# Fitting an antibody to a carrier domain

How do you grip a small helical protein whose surface mixes greasy side chains with acids and small polar groups? Covering hydrocarbon is usually favorable, but every polar group buried along with it gives up water and needs a new partner. That is the problem posed by our target, a carrier domain-containing protein, and the binder is an antibody Fv. All structures and outcomes here come from a structural model, so they are plausible predictions that remain untested.

Target sequence: MILKEQLISVIYQAIDEVNAVLPPDQQLEKSIHTVLFGESGKLDSLGLVNMIVTTEQKIEENFGIAITLADEKAMSQRNSPFRTVESLAEYIPQLITERQHA

Starting Fv: VH: EVKLDETGGGLVQPGRPMKLSCVASGFTSNLYIVNWVRQSPEKGLEWVAQILRISVLQETYYSDSVKGRFTISRDDSKSSVYLQMNNLRVEDMGIYYCTGLTRRGFYWGQGTSVTVSS VL: DVVMTQTPLSLPVSLGDQASISCRSSQSVPETLLGDSLRWYLQKPGQSPKVLIYKASNRFSGVPDRFSGSGSGTDFTLKISRVEAEDLGVYFCSQDSKNRFTFGGGTKLEIK

The two are predicted to dock like this:
Amino acid sequence: MILKEQLISVIYQAIDEVNAVLPPDQQLEKSIHTVLFGESGKLDSLGLVNMIVTTEQKIEENFGIAITLADEKAMSQRNSPFRTVESLAEYIPQLITERQHA
Amino acid sequence: EVKLDETGGGLVQPGRPMKLSCVASGFTSNLYIVNWVRQSPEKGLEWVAQILRISVLQETYYSDSVKGRFTISRDDSKSSVYLQMNNLRVEDMGIYYCTGLTRRGFYWGQGTSVTVSS
Amino acid sequence: DVVMTQTPLSLPVSLGDQASISCRSSQSVPETLLGDSLRWYLQKPGQSPKVLIYKASNRFSGVPDRFSGSGSGTDFTLKISRVEAEDLGVYFCSQDSKNRFTFGGGTKLEIK
Repeated sequence: MILKEQLISVIYQAIDEVNAVLPPDQQLEKSIHTVLFGESGKLDSLGLVNMIVTTEQKIEENFGIAITLADEKAMSQRNSPFRTVESLAEYIPQLITERQHA
Repeated sequence: EVKLDETGGGLVQPGRPMKLSCVASGFTSNLYIVNWVRQSPEKGLEWVAQILRISVLQETYYSDSVKGRFTISRDDSKSSVYLQMNNLRVEDMGIYYCTGLTRRGFYWGQGTSVTVSS
Repeated sequence: DVVMTQTPLSLPVSLGDQASISCRSSQSVPETLLGDSLRWYLQKPGQSPKVLIYKASNRFSGVPDRFSGSGSGTDFTLKISRVEAEDLGVYFCSQDSKNRFTFGGGTKLEIK
């Protein structure tokens, strides 16, 4: 079982890597309320893609699970799971549970 | 890999509208970002517009030369991206390409020609 | 906006020659983890551009090893170690950042 706090920690590792290539005034805060993309968000479209794929890498490194975050399920959500750190952390367990039952 | 096919170009008079379509096939779930890029002898390659295709987020961006006149949109059920071009000008003419950023790389379509002439 | 300046505009060669094409940006082109801020393309006559190089130096799948990219910051170079007939056409560089693409003006590689 993967706890929400463990996923938030993994997302923060991804933020550290994304921040390493950003100017200081464009860097993301490590907070569950951080807006990743959209209104008040700092990432452009390419930045969001980089954040998503880096998070996938960190999940595999920390939990041994190969996962695709930006898939058809994400396209069918009523609200984007990629808007904030918190929404992403809440979405990831749903995907992991579905993969384990497949 | 993703294949991109543009349609909808042709001859149009200045001031009139035209709509371009870009149909994606192949691994379209990995097509994260689609752009329209145009090419003319006078200006070379010129970025026109961009749309994000991640989740229900439909963030769009436009070059200053087309802002307010052009609208990029998508229809995910048809794996399509559109460019609605209003109030076309002679300087808008050229070959219009759609481009796609995927996990596996960056791809160009074959292009569709837009001629703006009276 | 970031201005991309390519030189030369025309590069006449004999088959088998080495070719070198320069792309200079008006601002430093940032690195990215996945995206490629600096790409090189070849457009053959009557065709759309095709990606050769991404992230300044990485060859795209299927691109021969006679193509190599180098550089960082504001100065970037594409080299072809031995030009073949299939390499003829127009070469472009590009950068993307802040949801903006900008492209170099192109370099036509042609036979002397």

Numbering runs sequentially along each chain. Antibody residues carry VH or VL, and residues without a chain label are the target's.

At the start, CDR-H1 and CDR-H2 surround V49, with CDR-H2 also reaching F37, I52 and F82. CDR-L1 lies along L46, N50 and V53, CDR-L3 meets D44 and S45, and VH R103 pairs with E56. Each candidate is built from the working design, the best so far, and compared with it.

## VH V56S and VL E31Q

For the VH V56S/VL E31Q variant, predicted affinity rises. In CDR-H2, the valine rested against N79 and S80, whereas serine hydrogen-bonds to the S80 backbone. VL residue 31 only grazes V21 either way, though neighboring VL T32 gains contacts with V21 and N50.

A small hydroxyl plausibly suits this polar loop, but the two substitutions share the credit. Both enter the working design.

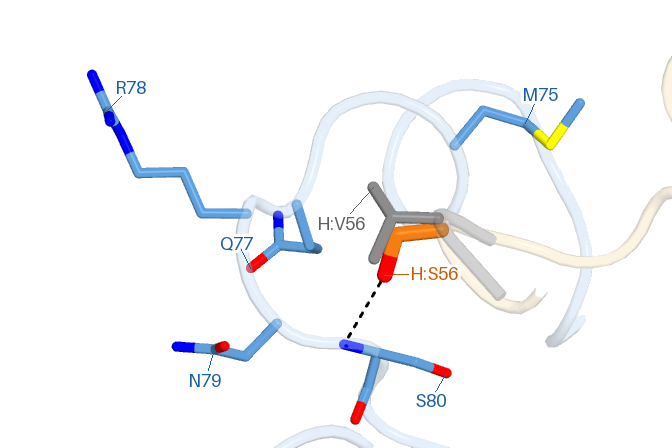
VH V56S beside target Q77, N79 and S80, with the old side chain gray, the new one orange and target residues blue. Each close-up shows one of several predicted models, with close polar atoms joined by dashes; only those that persist from model to model count as bonds in the text.

## VH L52N and VL L34D

On this prediction, VH L52N/VL L34D would make binding much weaker. The VH leucine lay against F37 and S45, and the VL leucine covered V49 and V53. The model cannot place the variant reliably, so its contacts are unknown. Putting an amide and an acid against largely nonpolar surfaces is a likely cause.

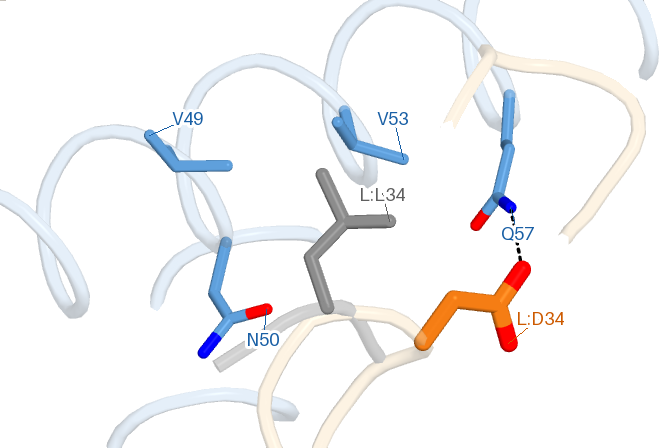
VL L34D with target V49, N50, V53 and Q57.

## VH I33T/R53Y/I54V

With VH I33T/R53Y/I54V, the modelled complex seems far more loosely bound. VH I33 touched S45, L46 and V49, and VH R53 touched M75, but neither replacement holds a steady contact. VH I54 nestled among L48, V49, I52 and F82, while the shorter valine reaches just V49 and A70.

The antibody also shifts position. Trimming two isoleucines may leave too little hydrocarbon to seat it.

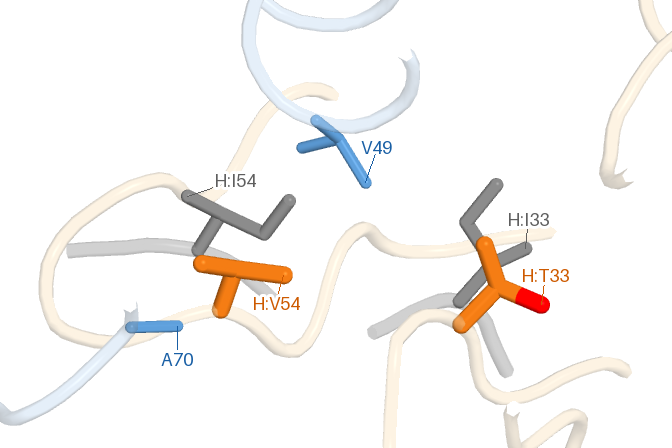
VH I54V and VH I33T with target V49 and A70, the old binder overlaid on the new pose.

## VL T32Y

For the VL T32Y variant, affinity is predicted to rise. The CDR-L1 threonine touched V21 and hydrogen-bonded to N50. Tyrosine gives up that bond but spreads across V21, L22, L46, G47 and N50, and VH Q50 gains a hydrogen bond to S45.

The broad ring seems to fill a space that threonine cannot span, helped by the absence of a side chain on G47. VL Y32 joins the working design.

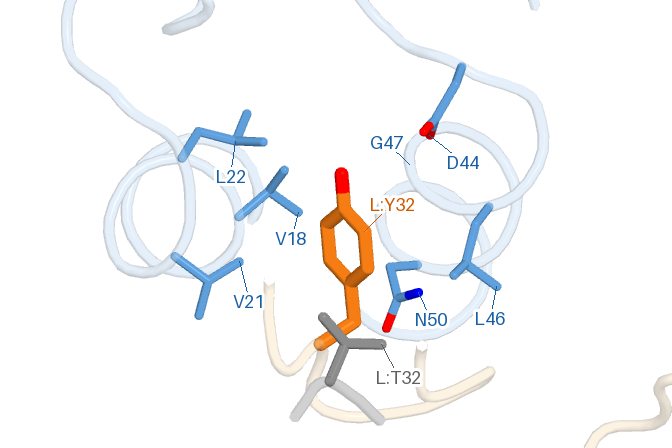
VL T32Y with target V21, L22, L46, G47 and N50.

## VH Y32L and VL L34F/N99S

The prediction is that VH Y32L with VL L34F/N99S would weaken binding. The CDR-H1 tyrosine covered V49, V53 and A70, of which leucine keeps only V49. VL F34 retains the V53 contact and adds V49. In CDR-L3, serine preserves the asparagine's hydrogen bonds to S45 but no longer leans on D44.

The lost coverage may outweigh what phenylalanine adds. The working design stays unchanged.

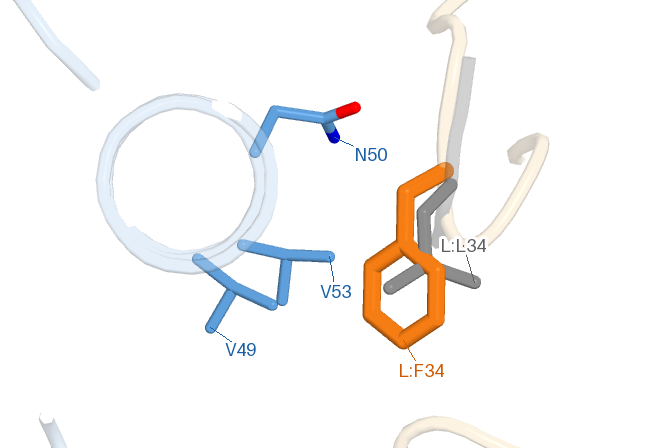
VL L34F with target V49, N50 and V53.

## VL N99G

With VL N99G, the predicted complex looks much looser. Asparagine rested on D44 and hydrogen-bonded to both the side chain and backbone of S45. Glycine offers only a backbone bond to D44, and over in CDR-L1, VL Y32 loses L22 and G47.

This lone substitution suggests that a side chain engaging S45 helps steady the wider VL interface.

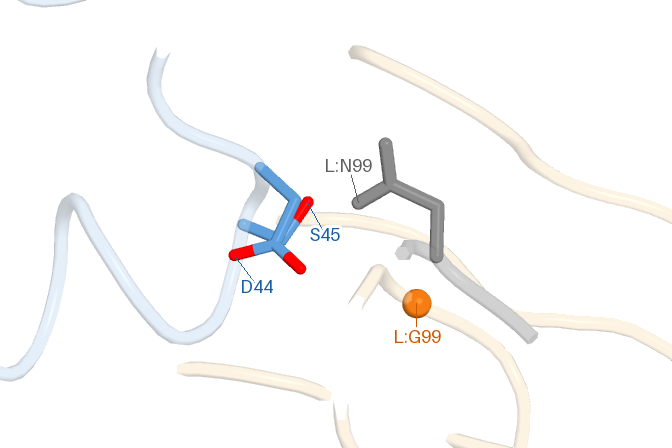
VL N99G with target D44 and S45.

## VH S56V and VL Y32G/N99S

For the VH S56V/VL Y32G/N99S variant, computed affinity falls sharply. VH S56, bonded to the Q77 backbone in the working design, becomes a valine touching S76. Glycine forfeits the tyrosine's whole patch, and VL S99 now merely brushes L46.

The pose moves, and VH loses contacts with S45 and F37. Weakening two VL anchors together could explain the slippage.

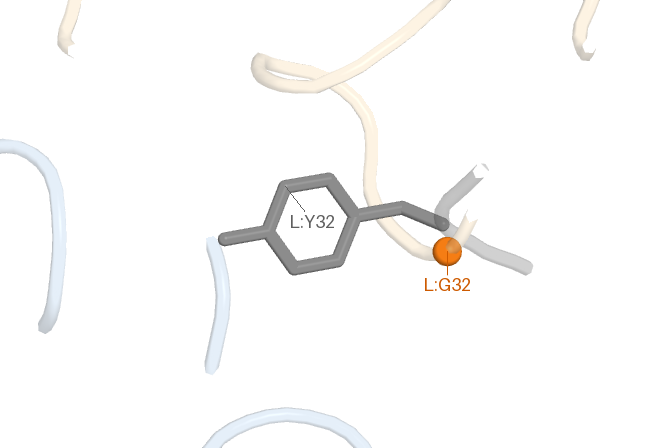
VL Y32G, with the old binder overlaid on the new pose and no target residue near enough to draw.

## VH S56T and VL N99H

On this prediction, VH S56T/VL N99H would make binding weaker. Threonine loses the serine's bond to Q77 and only skims the stretch from A74 to S80. Histidine lies against F37 and D44 but here lacks the asparagine's bonds to S45. Both positions give up hydrogen bonds, so either could be responsible.

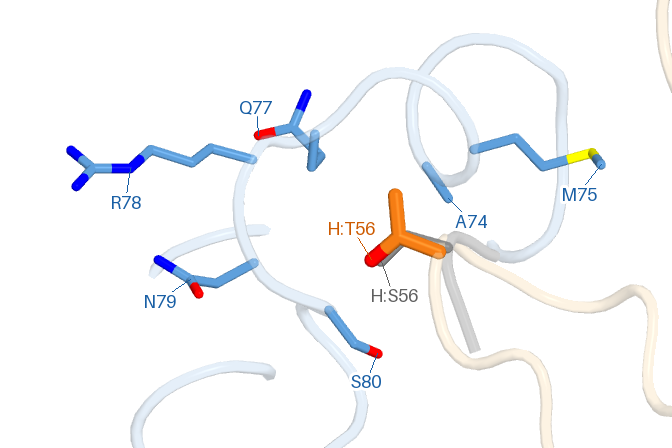
VH S56T with target A74, M75 and Q77 through S80.

## VL Y32I/N99S

With VL Y32I/N99S, the complex seems far more loosely bound in the model. Isoleucine keeps only V21 from the tyrosine's patch, and serine trades the D44 and S45 contacts for a faint touch on L46. The pose shifts again.

A branched hydrocarbon appears to be a poor stand-in for the flat ring. VL S99 did hold S45 when VL Y32 was present, so the two sites may support each other.

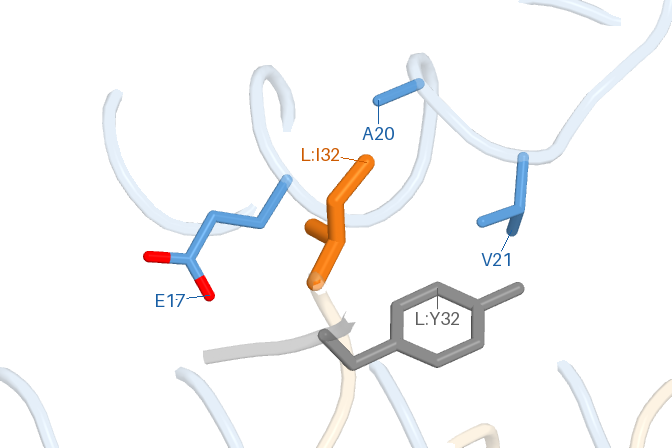
VL Y32I with target E17, A20 and V21, the old binder overlaid on the new pose.

## VH L101N and VL Y32F/G35A

For the VH L101N/VL Y32F/G35A variant, expected affinity falls. In CDR-H3, asparagine loses the leucine's light touch on L46, while VL A35 firms up the glycine's contact there and adds a backbone bond to N50. Phenylalanine keeps V21 and N50 and adds V18, but leaves L22, L46 and G47.

The tyrosine hydroxyl may help position the ring, though the accompanying substitutions prevent a firm conclusion.

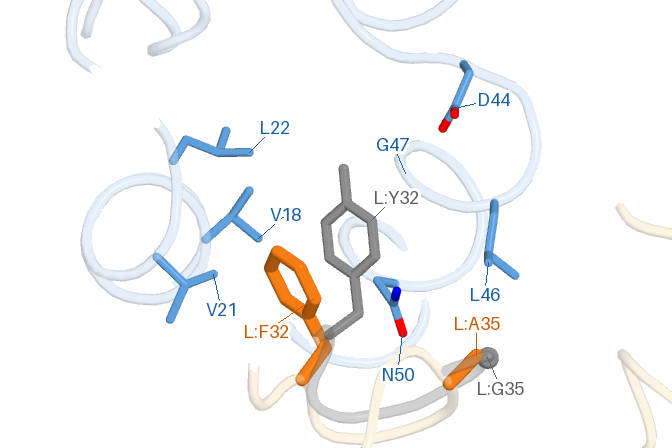
VL Y32F/G35A with target V18, V21, L22, L46, G47 and N50.

## VH L57R/R103F and VL L33K

The model suggests that VH L57R/R103F with VL L33K would greatly weaken binding. VH residue 57 swaps a marginal contact with S80 for one with F37. VL K33 keeps the backbone bond to N50 and adds a salt bridge to E17 and a hydrogen bond to Q57.

However, VH F103 finds no stable partner where arginine paired with E56. That loss is a reasonable suspect, and the lysine's new contacts do not rescue the candidate.

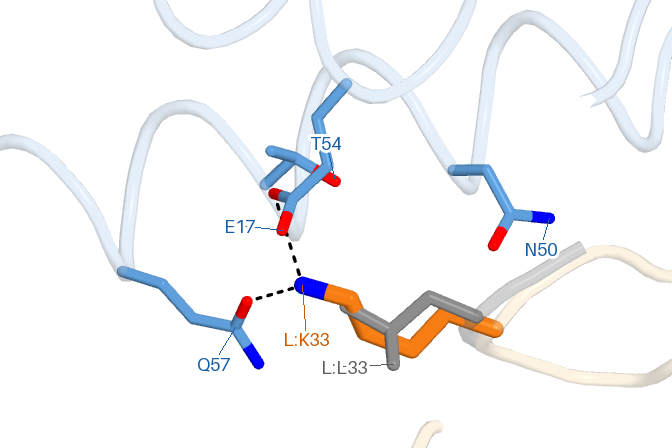
VL L33K with target E17, N50, T54 and Q57.

## VL Y32Q

With VL Y32Q, the modelled complex seems more loosely bound. Glutamine only grazes V21, abandoning the rest of the tyrosine's patch. VL G35 and VL D36 pick up hydrogen bonds to N50, but apparently these cannot replace the surface the ring covered.

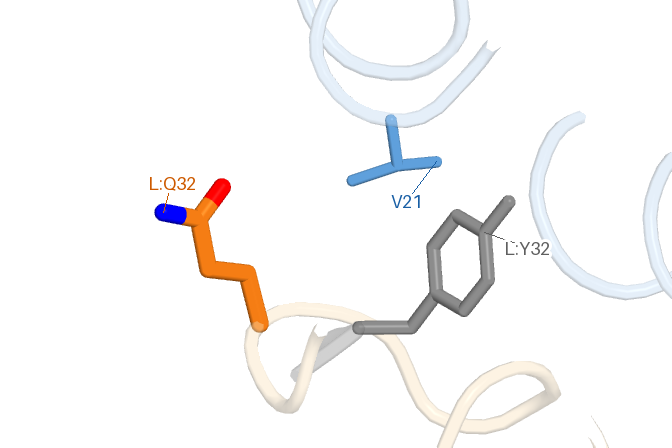
VL Y32Q with target V21, the old binder overlaid on the new pose.

## VL Q31G/L33Q

For the VL Q31G/L33Q variant, predicted affinity stays about level. Glycine, like the glutamine it replaces, hardly meets V21. VL Q33 keeps the backbone bond to N50 and adds a hydrogen bond to Q57, which may gain little over bonding to water. Both positions look tolerant, and the working design is retained.

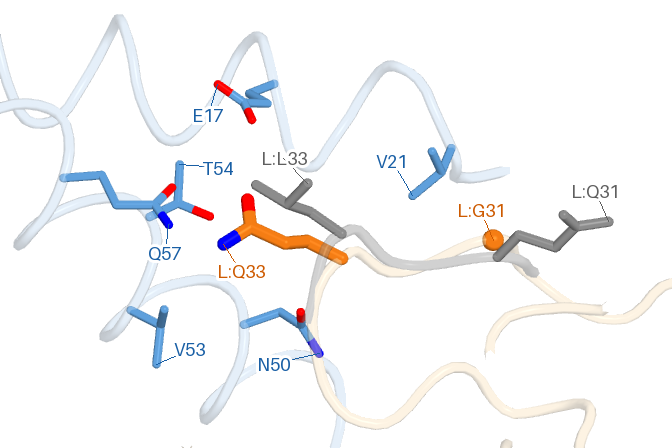
VL Q31G/L33Q with target V21, N50 and Q57.

## VH N30Q/I54N and VL N99E

On this prediction, VH N30Q/I54N with VL N99E would make binding much weaker. VH N30 was only just in reach of T68, but VH I54 filled the hydrophobic cluster and VL N99 held D44 and S45.

No dependable pose emerges. An amide among L48, I52 and F82 would probably lack polar partners, and a glutamate could be repelled by D44.

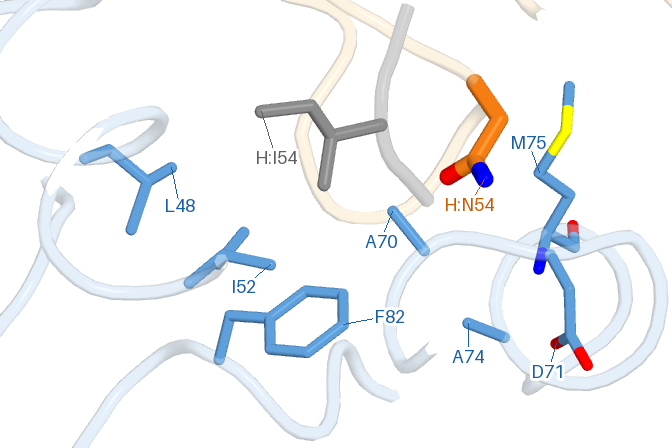
VH I54N with target L48, I52, A70 and F82, the variant overlaid on the earlier design's pose.

## VH S55G and VL D96E/N99H

With VH S55G and VL D96E/N99H, the predicted complex seems more tightly bound. VH S55 bonded to S80 and touched F82, whereas glycine makes a backbone-to-backbone hydrogen bond with A70. Nearby, VH I54 gains A70 and VH Y32 bonds to D71, so removing the side chain may let CDR-H2 settle closer.

VL residue 96 remains at the fringe of L46. This time VL H99 keeps both S45 hydrogen bonds and the D44 contact while adding F37. No substitution can be credited alone, and all three are carried forward.

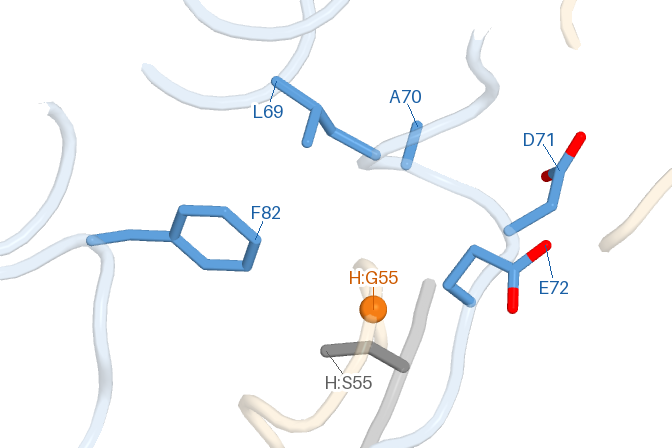
VH S55G with target L69, A70, D71, E72 and F82, the old binder overlaid on the new pose.

## The resulting design

The best design overall carries VH S55G/V56S and VL E31Q/T32Y/D96E/N99H. It is predicted to bind far more strongly than the starting Fv, with a confidently modelled interface.

Final Fv: VH: EVKLDETGGGLVQPGRPMKLSCVASGFTSNLYIVNWVRQSPEKGLEWVAQILRIGSLQETYYSDSVKGRFTISRDDSKSSVYLQMNNLRVEDMGIYYCTGLTRRGFYWGQGTSVTVSS VL: DVVMTQTPLSLPVSLGDQASISCRSSQSVPQYLLGDSLRWYLQKPGQSPKVLIYKASNRFSGVPDRFSGSGSGTDFTLKISRVEAEDLGVYFCSQESKHRFTFGGGTKLEIK

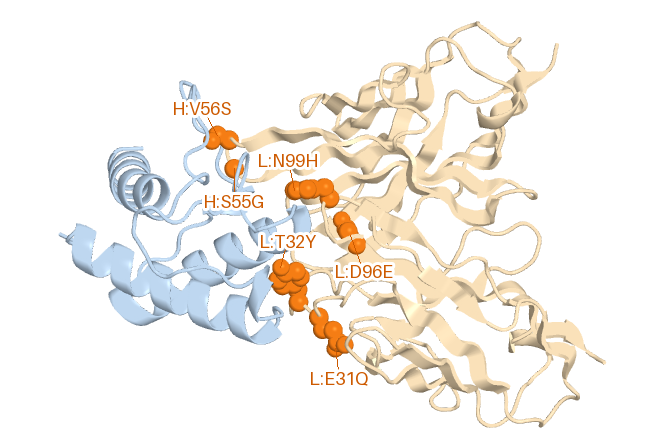
The final complex, with the target pale blue, the binder pale orange and side chains that differ from the start as orange spheres.

## What this target wants

The predictions favor a hydrophobic center, with VH I33 and VH I54 around V49, VH L52 against F37, and VL L34 on V53. Shrinking these or making them polar accompanies large predicted losses, though always in combination.

The clearest preferences come from single substitutions. VL position 32 favors tyrosine across V21, L22, L46, G47 and N50. VL position 99 favors a side chain that hydrogen-bonds to S45 while resting on D44, as asparagine does and histidine can.

At the rim, the model favors small residues at VH 55 and 56, whose backbones pair with A70 and E72, tyrosine at VH 32 by D71, and arginine at VH 103 facing E56 and D71. VL 31 and 33 appear more forgiving. The things to avoid are losing the VL tyrosine, putting glycine or probably an acid at VL 99, and giving up central packing for extra polar contacts at the edge.